The target was an AsnC family transcriptional regulator from Rhodobacterales, possibly a single domain of it: MRCVFVNIRCKPGTSYKVAEDIALREFHSELYSTSGPFDLLLKLYISDKDDVGKFINENLLQIPNIERTETTLTFKAF

The starting binder was a nanobody, numbered here sequentially along its chain: QVQLVETGGGSVQAGDSLTLSCAASERLSSFRILGWYRQVPGKEREPVAALATISESTNYADSVEGRFTISRDNAKNTMYLRMSSLKPEDTAVYYCAAMRFIEGGGREYYWGQGTQVTVSS

In silico complex, binder last:
């Protein structure tokens, strides 16, 4: 499993709905609301065999009210 | 302490309908996801239906889509699973569940004790 962080910008007023819809998908994750240019920070684990971009596109970007995302890959946990 | 109590299980024949209820000790609006799971002996517990409390989005297992409906009554602090067109393969222990987001970014799940549903051919 590889740890990935995704910043999520939601349509105004929809971040709680987006957070719930992420939770419905039950992937292994943590989720925070944040200040700044994004509304949510998602920590998730993706199989080492999976394409990260494909996984995000198929599972996250299909959720209504997400305007854009910014993905940070990680290499080593300390 | 959050308590969830399922009722409404029992034995029915294939093709029958049955509605499960799950009473919560807190307001349903305090949870983000309400759900039903089931377990057949020797297999892992599997998701059946889920409802997001703000967005009202739902998610169903492929095997039950079109036959089962999750719903709720906030005034009674009760969620429901309406099961129609029941099949022998729906035989399982059914559990209700509720989820909150927690500080630290994770999720905390609360579970009922389970109720048996048996469908005979």
């Amino acid at each position: 499993m590889r740890c990935v962080f995704v910043n999520i910008r939601c349509k105004p007023g929809t971040s709680y709905k987006v957070a719930e819809d992420i939770a419905l998908r039950e992937f292994h994750s943590e989720l925070y609301s944040t200040s700044g240019p994004f509304d949510l920070l998602l920590k998730l684990y993706i199989s080492d065999k999976d394409d990260v971009g494909k996984f995000i596109n198929e599972n996250l970007l299909q959720i209504p009210n997400i305007e854009r995302t910014e993905t940070t890959l990680t290499f080593k946990a300390f | 302490q959050v308590q969830l109590v399922e009722t409404g299980g029992g034995s029915v024949q294939a093709g029958d309908s049955l509605t499960l209820s799950c009473a919560a000790s807190e307001r349903l609006s305090s949870f983000r996801i309400l759900g039903w799971y089931r377990q057949v002996p020797g297999k892992e517990r599997e998701p059946v239906a889920a409802l997001a409390t703000i967005s009202e989005s739902t998610n169903y297992a492929d095997s039950v889509e079109g036959r089962f409906t999750i719903s709720r009554d906030n005034a009674k602090n009760t969620m429901y699973l309406r099961m129609s067109s029941l099949k022998p393969e729906d035989t399982a222990v059914y559990y209700c569940a509720a989820m909150r987001f927690i500080e630290g970014g994770g999720r905390e799940y609360y579970w009922g004790q389970g109720t048996q549903v048996t469908v005979s051919s």

The site comprised a helical stretch of the target from Tyr16 to Arg25, the loop residues Glu26 and Phe27, and a strand from Ser29 to Tyr32. The binder's CDR1 and CDR2 gathered around target Glu20, while CDR3 reached from the helix to the strand. All structures and binding outcomes here came from computation, and none was measured. Each candidate was compared with the parent sequence, meaning the best design up to that point.

The first candidate combined A52N and T53R in CDR2, and predicted affinity fell sharply. Binder Ala52 had packed against target Glu20, which Thr53 had hydrogen-bonded through both backbone and side chain. The candidate had no reliable pose. Crowding around Glu20 was a possible cause, but neither substitution could be singled out.

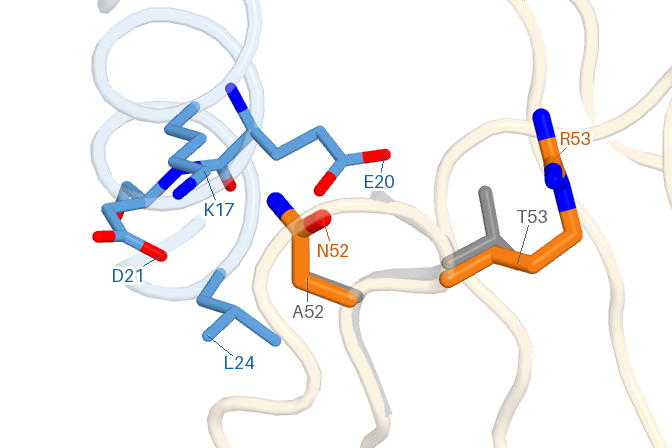
A52N and T53R overlaid on the parent pose near target Glu20 and Asp21, with old side chains in gray, new ones in orange and target residues in blue. Each close-up shows one of several predicted models, with close polar atoms joined by dashes; only those that persist from model to model count as bonds in the text.

With S57N in CDR2, binding was likely to be comparable. Asparagine kept the serine's hydrogen bond to target Asp21 and added some packing against it, suggesting that either small polar residue could serve. The parent sequence was retained.

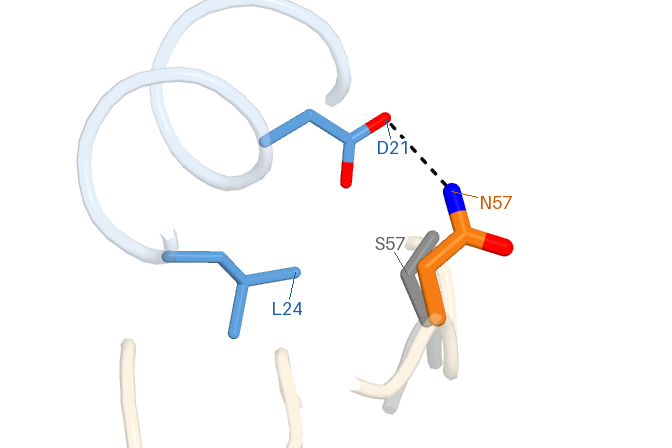
S57N beside target Asp21 and Leu24.

When S55H and R107Y were introduced, the modelled complex was much weaker. Binder Ser55 had hydrogen-bonded to target Glu20 and Asp21, while Arg107 in CDR3 had bonded to target Ser29 and the Ala23 backbone. No dependable pose emerged, and either ring might have disrupted these polar contacts.

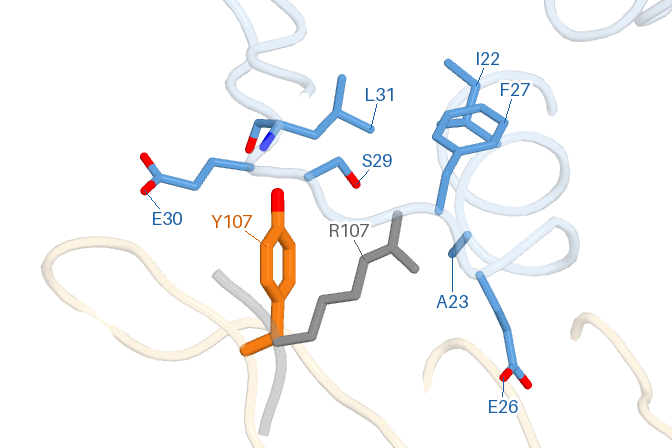
R107Y overlaid on the parent pose near target Ala23, Phe27 and Ser29.

Predicted affinity decreased following F101L and G106R in CDR3. Binder Phe101 had lain against target Ala19, Glu20 and Ala23, whereas Gly106 had no stable contact. The candidate could not be placed with confidence. Leucine may have covered the helix less well, or losing glycine may have strained the loop.

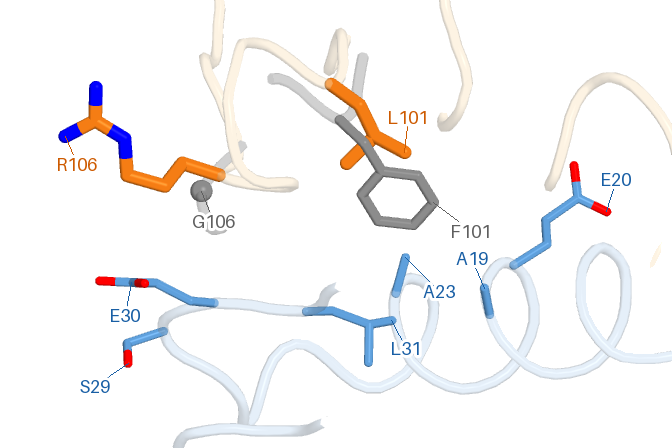
F101L and G106R near target Ala19, Glu20, Ala23 and Leu31.

With L51R and A52P in CDR2, binding was expected to be far poorer. Binder Leu51 had only grazed target Leu24, and Ala52 had rested on Glu20. No trustworthy pose was found, perhaps because a new charge or a rigid proline distorted the base of the loop.

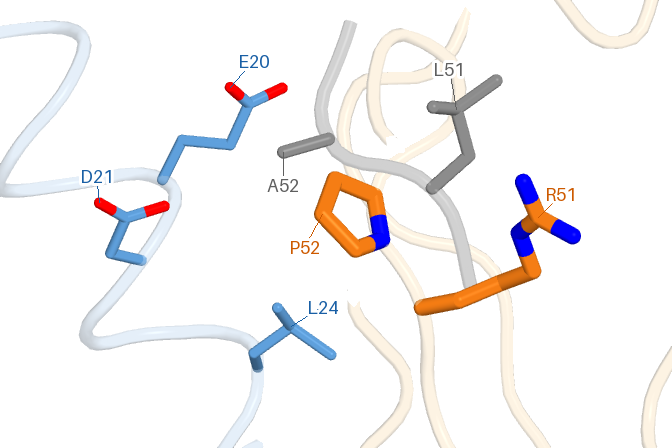
L51R and A52P near target Glu20, Asp21 and Leu24.

When E108K was introduced in CDR3, the computed complex was tighter. Neither side chain made a lasting contact with the target, so contacts did not explain the gain. The charge reversal may have suited a site rich in acidic residues. This candidate became the parent sequence.

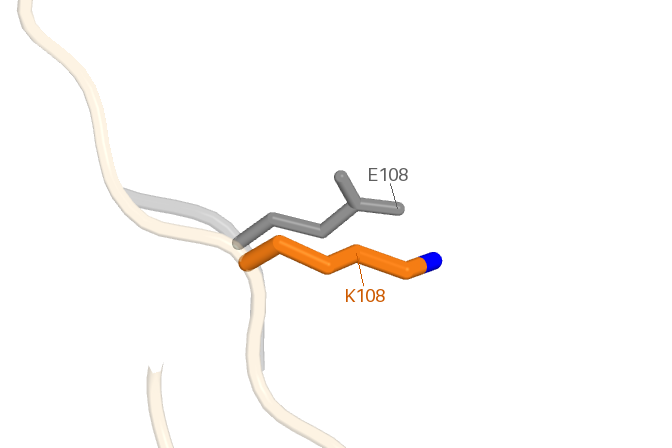
E108K, with no target residue close enough to be drawn.

Predicted affinity increased following T58L and N59Q in CDR2. Position 58 only brushed target Leu24, before and after. Binder Asn59 had hydrogen-bonded to the Leu24 backbone, whereas Gln59 lightly touched Leu24 and Arg25. These contacts offered no clear reason for the improvement, and both substitutions were carried forward.

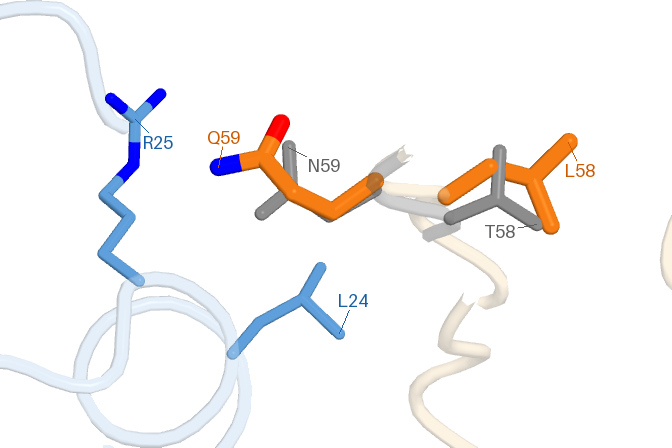
T58L and N59Q beside target Leu24 and Arg25.

With S55K and Q59W, binding was likely to be much poorer. Binder Ser55 had nestled against target Lys17 while bonding to Glu20 and Asp21, and Gln59 had sat at the edge of the interface. No reliable pose remained. Lysine may have been too long for the serine's niche, although the tryptophan could also have contributed.

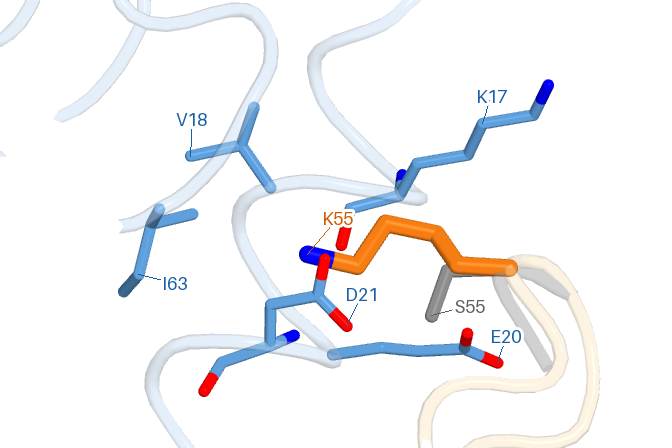
S55K overlaid on the parent pose near target Lys17, Glu20 and Asp21.

When I54L was introduced in CDR2, the modelled complex was tighter. Leucine preserved the backbone hydrogen bond to target Glu20 and the packing against Lys17 and Glu20, and it also reached Tyr16. Moving the branch point outward apparently gave a better hydrophobic fit to the helix. Leu54 joined the parent sequence.

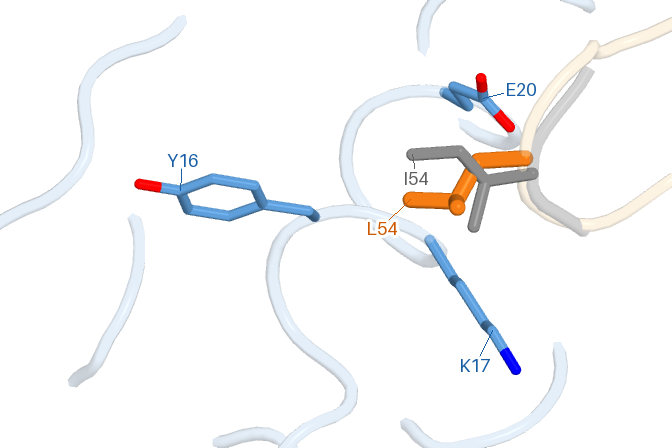
I54L against target Tyr16, Lys17 and Glu20.

Predicted affinity dropped steeply following I33W in CDR1 and G104N in CDR3. Binder Ile33 had packed against target Ala23 and Leu24, and the Gly104 backbone had bonded to target Tyr32. The candidate lacked a credible pose, plausibly because one or both positions had little room for a larger residue.

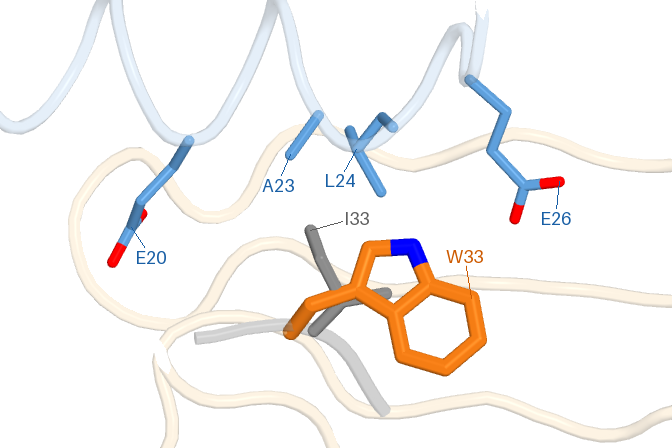
I33W near target Glu20, Ala23, Leu24 and Glu26.

With G105S alone, binding was expected to be poorer. Binder Gly105 had formed a backbone-to-backbone hydrogen bond with target Leu31, whereas serine leaned on Tyr32 instead. Binder Arg107 gained packing on target Ala23 but lost its bond to the Phe27 backbone, and Gly104 lost its bond to Tyr32. Even a small side chain seemed to shift CDR3 away from its pairing with the strand.

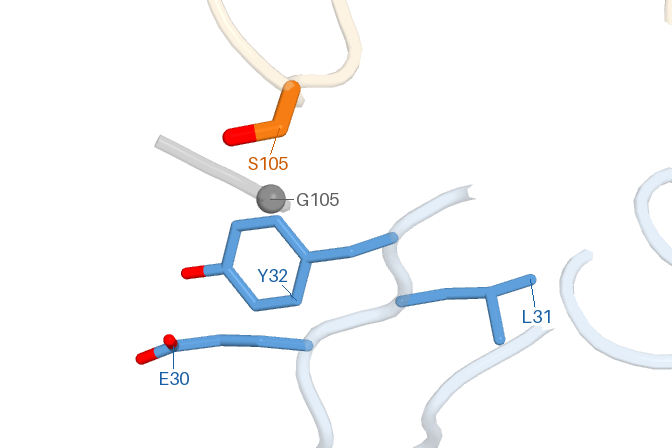
G105S beside target Glu30, Leu31 and Tyr32.

When T53K and R107N were introduced, the computed complex was far weaker. Binder Lys53 scarcely reached target Glu20, losing the threonine's hydrogen bonds despite its complementary charge. Asn107 merely grazed target Ala23, probably being too short to reproduce the arginine's bonds to Ala23, Phe27 and Ser29. Binder Phe101 gained packing on Glu20, while Ile33 lost its packing on Ala23.

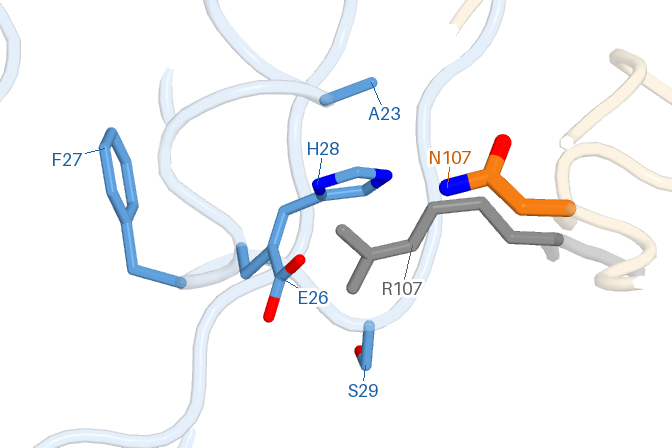
R107N near target Ala23, Phe27 and Ser29.

Predicted affinity decreased greatly following S55E, and no convincing pose was obtained. Glutamate would have put a negative charge where serine had bonded to target Glu20 and Asp21. Because the histidine and lysine candidates had also fared badly, albeit with second substitutions, limited space may have mattered as well as charge.

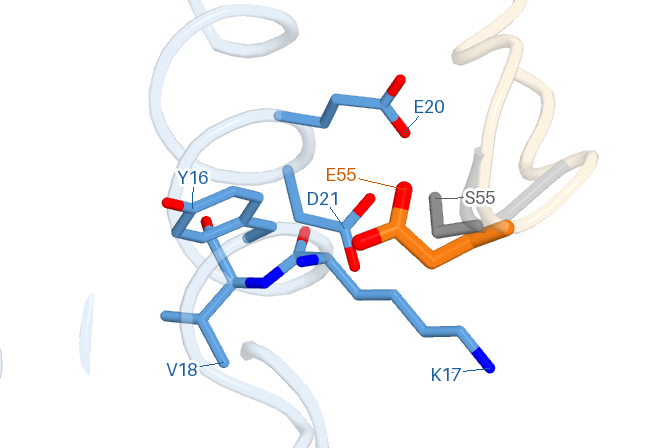
S55E overlaid on the parent pose near target Lys17, Glu20 and Asp21.

With R32H in CDR1 and T53Y in CDR2, binding was likely to be better. Binder His32 replaced the arginine's salt bridge to target Glu20 with a hydrogen bond and still packed against it. Tyr53 kept only the backbone bond to Glu20, and binder Ile33 gained packing there. A snugger fit around Glu20 may have outweighed the lost polar contacts, and bulk at position 53 was evidently tolerable. The pair entered the parent sequence, their separate contributions unknown.

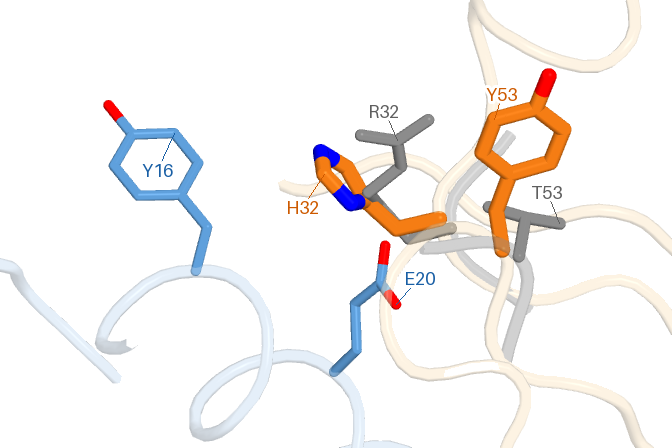
R32H and T53Y near target Tyr16 and Glu20.

When S57A and G105S were introduced, the modelled complex was weaker. Binder Ala57 could not keep the hydrogen bond to target Asp21. Ser105 bonded to and packed against target Tyr32, but the backbone bonds from positions 104 and 105 to the strand were lost again. Binder Arg107 gained packing on target Ala23, while Ile33 and Ala52 lost theirs on Ala23 and Leu24, respectively. Since G105S had been unfavorable alone, the cost of S57A remained uncertain.

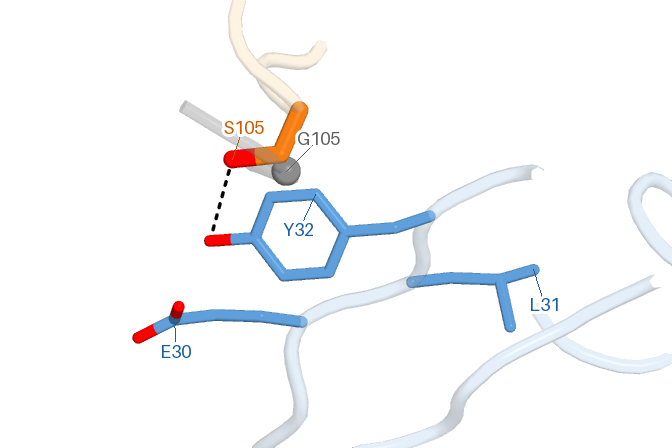
G105S in the paired candidate, beside target Glu30, Leu31 and Tyr32.

Predicted affinity declined following A50V and L54H in CDR2. Binder Val50 packed against target Leu24, which alanine had hardly touched. His54 added a hydrogen bond to target Glu20 but gave up the leucine's contact with Tyr16, and binder Arg107 lost its bond to the Phe27 backbone. The new contacts apparently failed to make up for these losses, and the parent sequence stood.

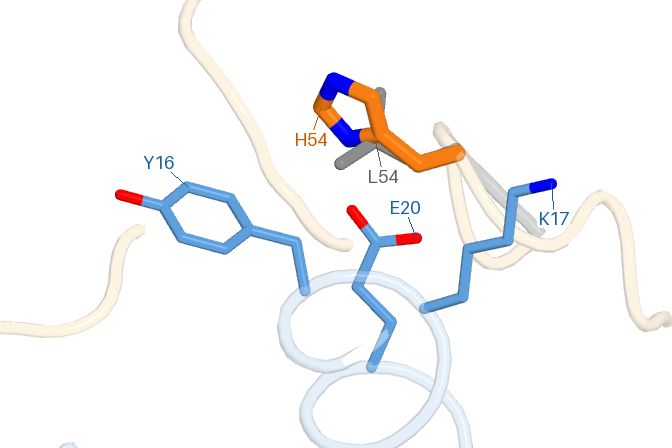
L54H near target Tyr16, Lys17 and Glu20.

The best design overall carried R32H, T53Y, I54L, T58L, N59Q and E108K. It was predicted to bind far better than the starting nanobody, with moderate confidence in the modelled interface.

Its sequence was: QVQLVETGGGSVQAGDSLTLSCAASERLSSFHILGWYRQVPGKEREPVAALAYLSESLQYADSVEGRFTISRDNAKNTMYLRMSSLKPEDTAVYYCAAMRFIEGGGRKYYWGQGTQVTVSS

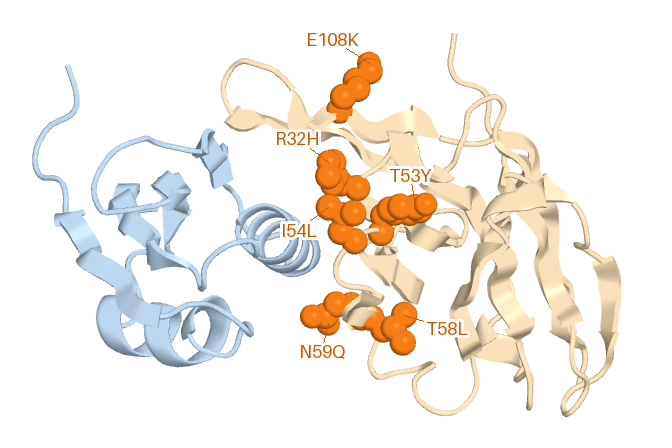
The final complex, with the target in pale blue, the binder in pale orange and side chains that differ from the start as orange spheres.

The predictions favored a binder that enclosed target Glu20, with hydrogen bonds from His32 and the backbone of positions 53 to 55. Around that center, they favored hydrophobic cover for the helix: Leu54 against target Tyr16, Phe101 over Ala19 and Ala23, and Ile33 and a small Ala52 against Leu24. Target Asp21 was best met by serine at binder position 55 and serine or asparagine at 57, while framework Tyr37 bonded to target Glu26. In CDR3, the preferred arrangement was glycine at 104 and 105 for backbone bonds to the target strand, a long Arg107 reaching Phe27 and Ser29, and lysine rather than glutamate at 108.

The clearest things to avoid were glutamate at binder position 55 and serine at 105, each predicted to weaken binding on its own. Paired substitutions also cautioned, less directly, against larger residues at 33, 52, 55 and 104, long basic residues at 53, and replacing Leu54, Phe101 or Arg107.